Side-chain changes in an antibody Fv against a Schumannella 4'-phosphopantetheinyl transferase superfamily protein

Target sequence: MDALRELDTPDGVRVVVIAAADDPAERRERARAAARELVAELADVRAGSVILDTSCAFCGGDHGRPTALVISATAALPAAVSISHAGDLTVVAASLRERAIGVDAELRVTRPDRVEAIGKIAPGRGEPMLRWTRIEAVLKGDGRGLRVDPRHVVFSPLPRQTARARIQVPGSSPGPAWRLFDLDDEELFVSLAVPDGD

Starting Fv, numbered sequentially along each chain: VH: QVQLQQSGAEVKKPGESLKISCEASGYDITKLAIGWVRQMPGKGLEWMGIILPARSVTRYSPPFQGQVTITADRSITTAYLEWSSLKASDTAMYYCARGEYGIEQKHFDPWGQGTLVTVSS VL: DIQMTQSPDSLAVSLGERATINCESSQTLLGRYDKKDYLAWYQQKPGQPPKLLISWASTRASGVPDRFSGSGSGTSFTLTISSLQAEDVAVYYCQQYKLDESTFGQGTRLEIK

Predicted complex (target, then binder):
């Protein structure tokens, strides 16, 4: 796999950055190939032994949240994957240990009108683009997709510059907890969400 | 307790088709994987491939790719090994064995009783 | 793929004596992340299917007598029968299940001397 770089991550998750193709279909194909190879490396199998399912739960089209399955000679193992595109870069995350993960990336340098628009959708303290990547990472990990209002992702502070998040839709029980990690990168804000204890 | 029951012995001629079965009972179909193993007369064990019935996903050992077909019927929890045209060299004992879809890779346990396939002119 | 080589090909041992069967792999069977050895041992008596004896190099399967033990790590593994019984006459196979293609050793025939 020809990753540009690998980001520092908590144990049990790997995150790589690859170059994105200009063509949307080629970009999607490259990201899926990278996800298969990353999972294959984690599981110590050939890439051909990794099955990605990208079917949409609502329409069956080829744009759903990716999931992965590793086929070994005697067993099959689920693997969590997440993909995010930002500018000419693609971020790919994978884990054999976590049941689900979410990753989201945004360019650190972007148009002021985009920063302003994001700030309206996801109001709060601090850098709007970072707050947005955290929200998106949680929503991707949860898997219910874009049907959740970003304002319903509620953060709880934690020591050592980490955070916990939940999706709290009014009138419903709180969703499962997520642990958030902001991954260091010079070009991107990158947020990683993993299940936190449940 | 997981149990694997295979179909009975077969005597066939070269060129004939054949489909043998392995029925699993006492398991969670979402966690079931079934492997097939060949044992030629007087020889050792050869892994042929694996199927996940709930997902209809298969993998073959390279020598067997294109030589046999592994399928499943999840409604009756049965895996199949199929030849479209048998050869004399297909004469062997065929075992199915349970693997597992789960958090960890796993060895084969239990094994079916075996199906003897004899192909002769 | 990972090649598995057993030694000896056949072995004759007196009742009550120790039998030792070796298995070597062409690559390490030690898992990079879980630190487990992906090695199993099977017993196949005449006219019967294989039966699991040992998994994870050293873990005895349920119902297997404690005279059977497995040891070793990485590329070299041993099956030991501490006191041979008449019912232990069989062919013994090692199996690697680390990769997406499983392989078996060629088998070791154990007989009463």
């Amino acid at each position: 796999m020809d990753a540009l770089r690998e980001l520092d991550t908590p144990d049990g998750v790997r995150v790589v950055v690859i170059a994105a193709a200009d063509d949307p279909a080629e970009r999607r194909e490259r990201a899926r190939a990278a996800a298969r190879e990353l999972v294959a490396e984690l599981a110590d199998v050939r890439a051909g032994s990794v099955i990605l399912d990208t079917s949409c739960a609502f329409c069956g089209g080829d744009h759903g949240r990716p999931t992965a399955l590793v086929i070994s000679a005697t067993a099959a193992l689920p693997a969590a994957v997440s993909i995010s595109h930002a500018g000419d870069l693609t971020v790919v995350a994978a884990s054999l240990r976590e049941r689900a993960i979410g990753v989201d990336a945004e360019l650190r340098v972007t148009r002021p009108d985009r920063v302003e628009a994001i700030g309206k959708i996801a109001p709060g303290r601090g850098e709007p683009m970072l707050r947005w990547t955290r929200i998106e990472a949680v929503l991707k990990g949860d898997g219910r997709g874009l049907r959740v209002d970003p304002r319903h992702v509620v953060f709880s502070p934690l020591p050592r510059q980490t955070a916990r998040a939940r999706i709290q839709v009014p009138g419903s029980s709180p969703g499962p907890a997520w642990r958030l990690f902001d991954l260091d990168d010079e070009e991107l804000f990158v947020s990683l969400a993993v299940p936190d204890g449940d | 307790q997981v149990q694997l029951q295979q179909s009975g012995a077969e005597v066939k001629k070269p060129g004939e088709s054949l489909k043998i079965s392995c029925e699993a009972s006492g398991y969670d179909i979402t966690k079931l994987a079934i492997g097939w193993v060949r044992q030629m007369p007087g020889k050792g064990l050869e892994w042929m491939g694996i199927i996940l019935p709930a997902r209809s996903v298969t993998r073959y050992s390279p020598p067997f790719q294109g030589q046999v077909t592994i399928t499943a019927d999840r409604s009756i929890t049965t895996a199949y090994l199929e030849w479209s045209s048998l050869k004399a060299s297909d004469t062997a004992m065929y075992y199915c064995a349970r693997g597992e879809y789960g958090i960890e890779q796993k060895h084969f346990d239990p094994w079916g009783q075996g199906t003897l396939v004899t192909v002769s002119s | 793929d990972i090649q598995m080589t057993q030694s000896p090909d056949s072995l004759a041992v007196s009742l009550g004596e120790r039998a030792t069967i070796n298995c070597e792999s062409s690559q390490t069977l030690l898992g990079r992340y879980d630190k487990k050895d992906y090695l199993a041992w099977y017993q196949q008596k005449p006219g019967q299917p294989p039966k699991l004896l040992i998994s994870w190099a050293s873990t005895r399967a349920s119902g297997v007598p404690d005279r059977f033990s497995g040891s070793g790590s990485g590329t070299s593994f041993t099956l030991t029968i501490s006191s041979l019984q008449a019912e232990d006459v069989a062919v013994y196979y090692c199996q690697q299940y680390k990769l997406d293609e499983s392989t078996f050793g060629q088998g070791t025939r154990l007989e009463i001397k």

All structures and effects on binding described here were predicted by a computer model, not measured.

By the model's reckoning, VH G99D made a weaker binder than the starting design. Gly99, in CDR-H3, had only grazed target Thr74. The variant could not be placed reliably on the target, perhaps because the site had no room for a charged side chain.

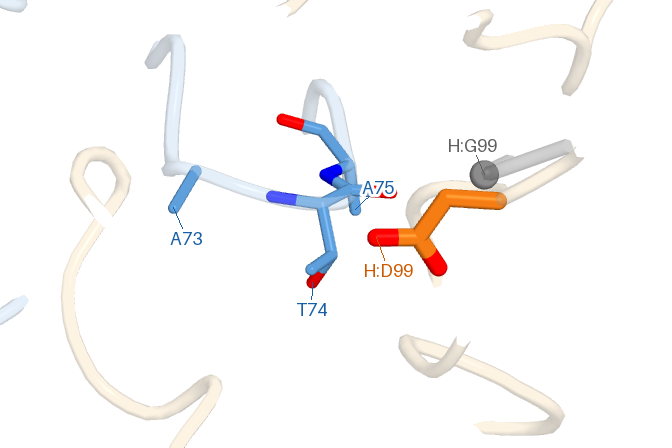
VH G99D overlaid on the starting pose near target Ala73, Thr74 and Ala75, with the old side chain gray, the new one orange and target residues blue. Dashes in these pictures mark polar contacts in a single prediction; a bond that most other predictions lack is treated as absent in the text.

With VH F108L/VL D100W in place, predicted binding was weaker, and the pose was uncertain. VH Phe108 had rested against target Thr74. VL Asp100, in CDR-L3, had formed a salt bridge with target Arg46 and hydrogen bonds to its backbone and to Ser49. Tryptophan could not replicate that network, though either change may have been responsible.

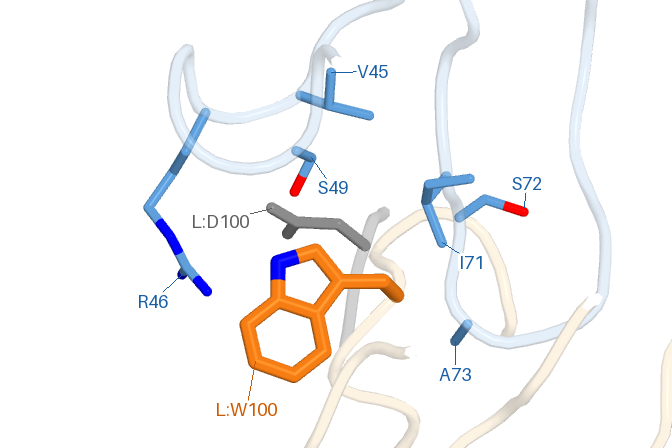
VL D100W overlaid on the starting pose near target Val45, Arg46 and Ser49.

With VH E104W/VL R32H, the modelled hold on the target loosened, and no dependable pose emerged. VH Glu104 had lacked a steady contact and VL Arg32 had only brushed target Glu41, so the contacts did not explain the loss.

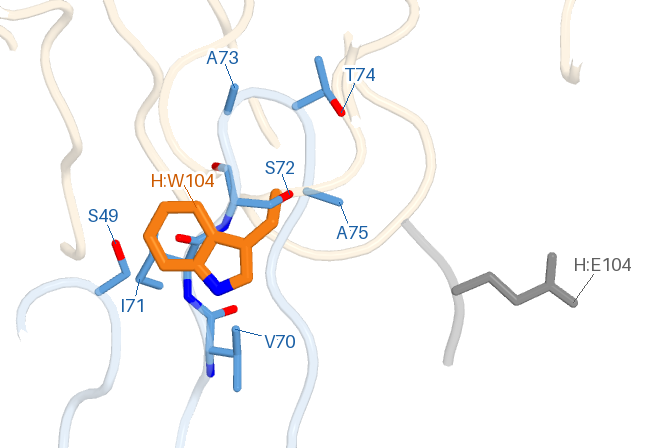
VH E104W overlaid on the starting pose, with target Ser49 and Val70 to Ala75.

Once VH R59K was introduced, predicted binding was neither tighter nor weaker. In CDR-H2, lysine kept the packing against target Ile71 and traded a hydrogen bond to the Gly48 backbone for one to Ser49, while lying near the like-charged Arg46. One long, basic side chain apparently served as well as the other.

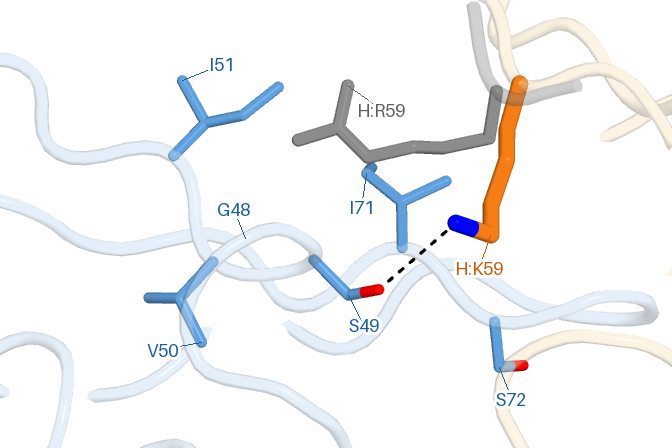
VH R59K near target Gly48, Ser49 and Ile71.

The model rated VH L52A/K106D a weaker binder and could not settle on its pose. Leu52 had covered target Ile71 and Ala76, which alanine would struggle to reach. Lys106 had bonded to target Thr74 through its backbone, so any harm from aspartate was harder to explain. None of the changes so far was kept.

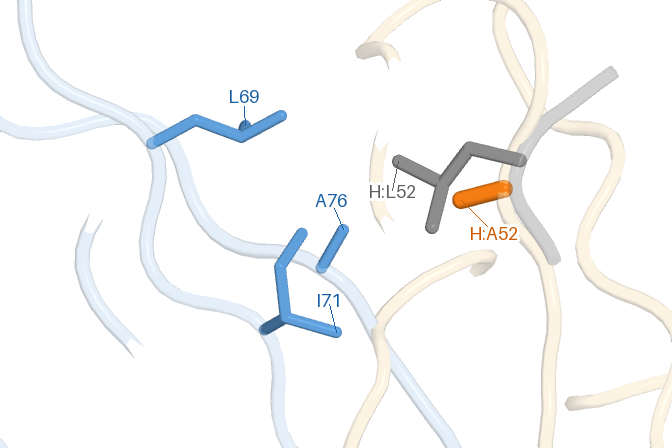
VH L52A overlaid on the starting pose near target Leu69, Ile71 and Ala76.

With VH E100G/VL Y97F in place, predicted binding was far stronger, and this became the working design. VH Gly100 kept the backbone hydrogen bonds to target Thr74 and Ala76, and VL Phe97 still lay against Thr74. Elsewhere, VH Ile50, Leu52 and Ile103 gained packing on target Ile71, Leu69 and Leu96, respectively, while VH Tyr101 left Leu69 and VL Lys98 lost its salt bridge to target Asp44. Shedding a carboxylate and a hydroxyl may have let the loops settle onto this largely nonpolar surface, but neither change was tested alone.

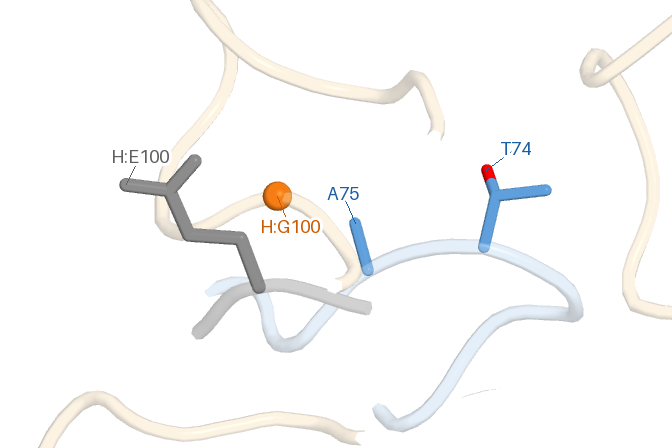
VH E100G beside target Thr74 and Ala75.

With VH V57L, the computed hold on the target was essentially unchanged. Leucine touched target Ile51 and Ile71 as valine had, while VH Ile50 lost contact with Ile71. The extra carbon offered no evident benefit, and valine stayed.

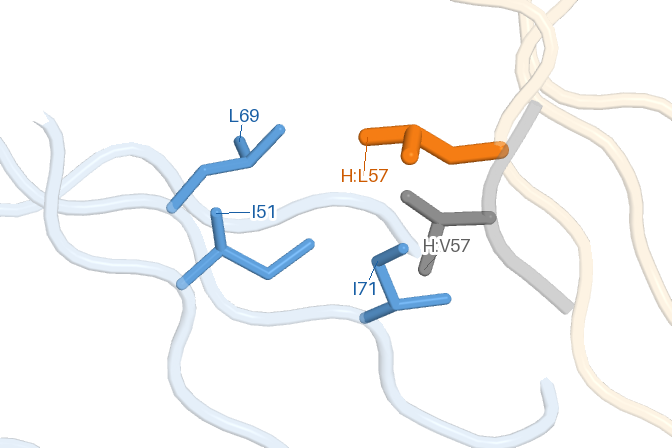
VH V57L with target Ile51, Leu69 and Ile71.

Once VL L99Y/D100P was introduced, the Fv became a weaker predicted binder. Tyr99 did not retain leucine's contact with target Asp44. Pro100 made a backbone hydrogen bond with target Ala73 but gave up aspartate's bonds to Arg46 and Ser49. That polar network was a plausible cause of the loss, although both replacements of Asp100 came with a second change.

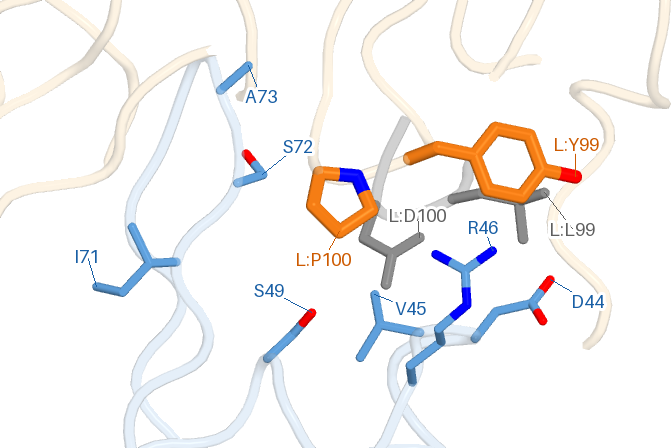
VL L99Y/D100P with target Asp44, Arg46, Ser49 and Ala73.

By the model's reckoning, VH V57L/VL S102T bound about as well as the working design. VH Leu57 again matched valine's contacts, and the added methyl of VL Thr102 turned a glancing touch into packing on target Ala73 and Thr74. New hydrogen bonds to the target backbone appeared nearby, but VL Glu101 lost its salt bridge to target Arg46, possibly offsetting them. The pair was set aside.

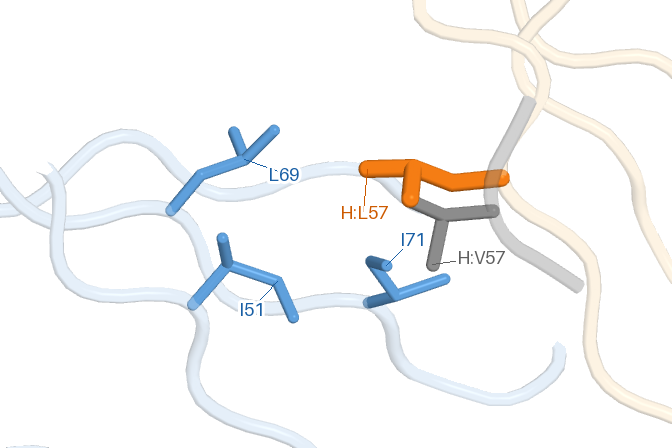
VH V57L with target Ile51, Leu69 and Ile71.

With VH L52F/I103P in place, binding was expected to be weaker. Phe52 kept target Ile71 and Ala76 but exchanged Leu69 for Ala75. Ile103 had lain against target Leu96 and Arg97, whereas proline merely skimmed Leu77. Lost packing at the CDR-H3 tip, a stiffer loop or a poorly fitting ring could each have contributed.

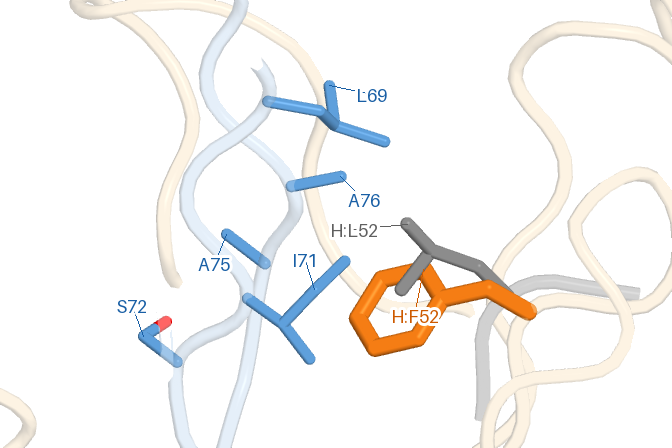
VH L52F with target Leu69, Ile71, Ala75 and Ala76.

With VH R59I/VL G31Y, the predicted hold loosened. VH Ile59 still touched target Ile71 but could not hydrogen-bond to Ser49. In CDR-L1, where glycine had hardly reached target Asp44, Tyr31 packed against Leu42 and bonded to its backbone. However, neighboring VL Tyr33 lost its hydrogen bond and packing with target Arg14, so the new ring may have disturbed a useful contact.

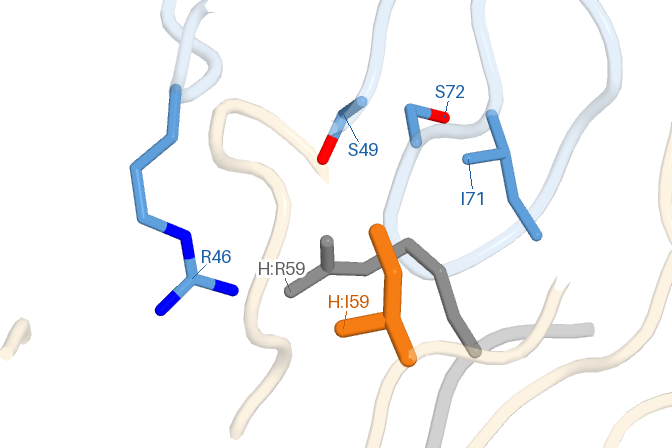
VH R59I near target Arg46, Ser49 and Ile71.

Once VH V57N/R59I was introduced, modelled binding stayed about level, and the pair was not adopted. Asn57 kept valine's contacts with target Ile51 and Ile71. Ile59 retained Ile71, losing both the Ser49 bond and the like-charge encounter with Arg46, effects that may have cancelled. This tolerance cast suspicion on VL G31Y in the preceding design, without proving it at fault.

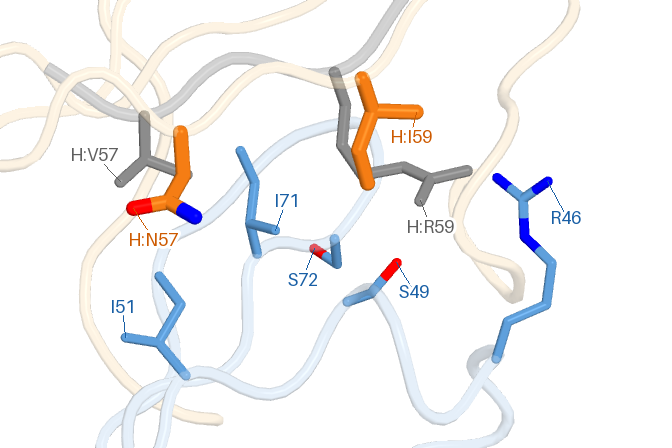
VH V57N/R59I with target Arg46, Ser49, Ile51 and Ile71.

The model judged VH E104D about as good a binder as the working design. Neither acid made a steady target contact, so shortening the side chain presumably mattered little. Glutamate remained.

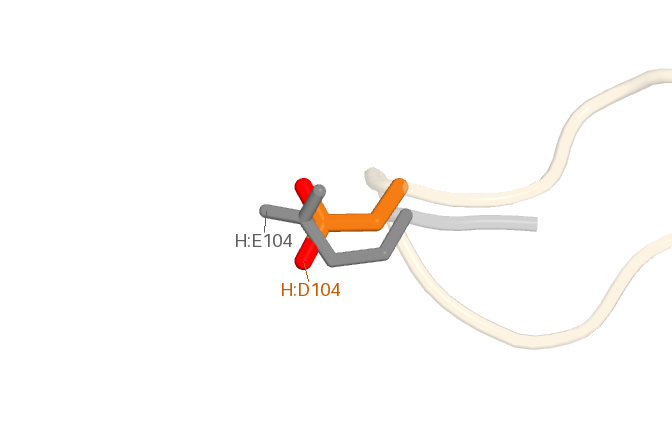
VH E104D, with no target residue close enough to draw.

With VH G99E/VL F97E in place, predicted binding was far weaker, and no reliable pose was found. VH Gly99 had bordered target Thr74, and VL Phe97 had packed against it. Burying carboxylates there without a countercharge would be costly, which also fitted the VH G99D result.

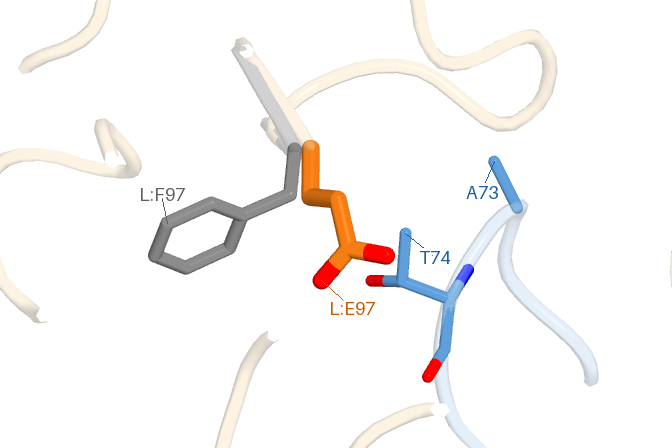
VL F97E overlaid on the working design's pose near target Ala73 and Thr74.

With VH K106Q, the computed hold tightened, giving a new working design. Glutamine preserved the backbone bond to target Thr74 and the packing on Ala75 and Leu77, and added a hydrogen bond to Ser72. A neutral amide probably suited this uncharged stretch better than lysine. Salt bridges also formed from VH Glu104 to target Arg97 and from VL Lys98 to target Asp44, though VL Phe97 slipped off Thr74.

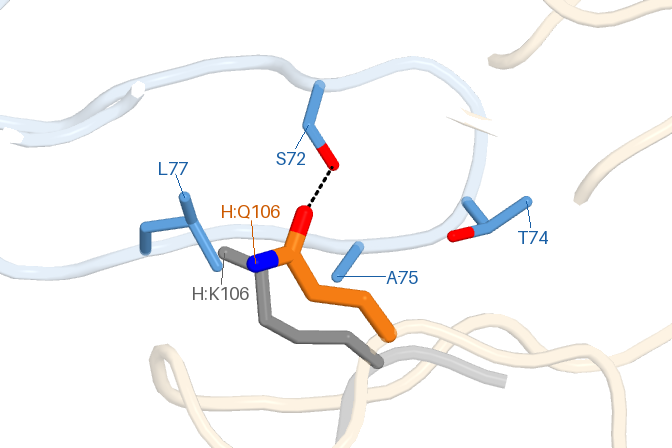
VH K106Q with target Ser72, Thr74, Ala75 and Leu77.

Once VH E104D/VL L99G was introduced, the Fv became a tighter predicted binder, and both changes were kept. VH Asp104 lost the salt bridge to target Arg97. VL Gly99 bonded backbone to backbone with target Ala73, where leucine had done so with Asp44. VH Arg55 gained packing on target Ile51, and VH Arg59 added contacts with Gly48 and Ser49. Glycine's flexibility may have allowed a closer fit, since E104D alone had been neutral, albeit in an earlier working design.

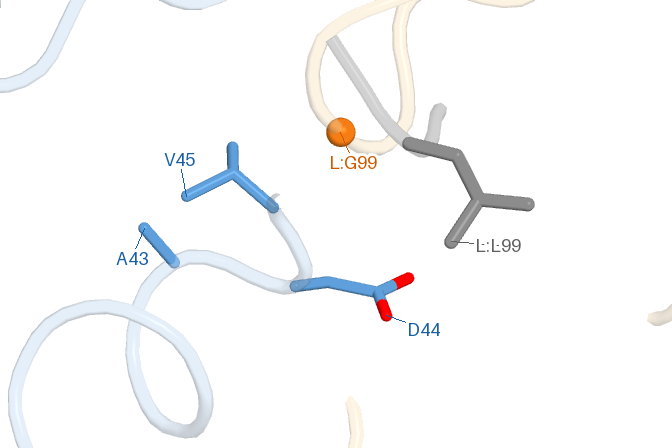
VL L99G near target Ala43, Asp44 and Val45.

The best design overall thus carried VH E100G/E104D/K106Q and VL Y97F/L99G. It was predicted to bind far better than the start, with a confidently modelled interface.

Final sequence: VH: QVQLQQSGAEVKKPGESLKISCEASGYDITKLAIGWVRQMPGKGLEWMGIILPARSVTRYSPPFQGQVTITADRSITTAYLEWSSLKASDTAMYYCARGGYGIDQQHFDPWGQGTLVTVSS VL: DIQMTQSPDSLAVSLGERATINCESSQTLLGRYDKKDYLAWYQQKPGQPPKLLISWASTRASGVPDRFSGSGSGTSFTLTISSLQAEDVAVYYCQQFKGDESTFGQGTRLEIK

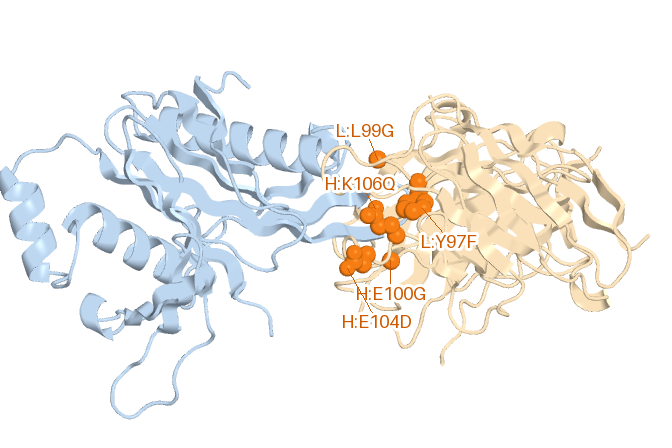
The final complex, with the target pale blue, the Fv pale orange and side chains that differ from the start as orange spheres.

For this target, the predictions favored a close, mostly uncharged fit around the strands and loop from Leu69 to Pro78. VH Gly100, VH Gly102 and VL Gly99 paired with its backbone, and VH Gln106 supplied a neutral hydrogen bond to Ser72. Aromatic and aliphatic side chains at VH Trp47, Ile50, Leu52, Tyr101 and Phe108 and at VL Phe97 covered that stretch, while VH Ile103 reached target Leu96 and Arg97. Charge fitted best opposite target Arg46, where VL Asp100 and Glu101 formed salt bridges, and VL Tyr33 offered a ring and a hydrogen bond to target Arg14. VH positions 57, 59 and 104 tolerated some substitution.

The predictions argued against acids beside target Thr74, most directly at VH position 99. Less certainly, because the changes came in pairs, they disfavored replacing VL Asp100, resizing VH Leu52, putting proline at VH 103 and adding a bulky ring at VL 31.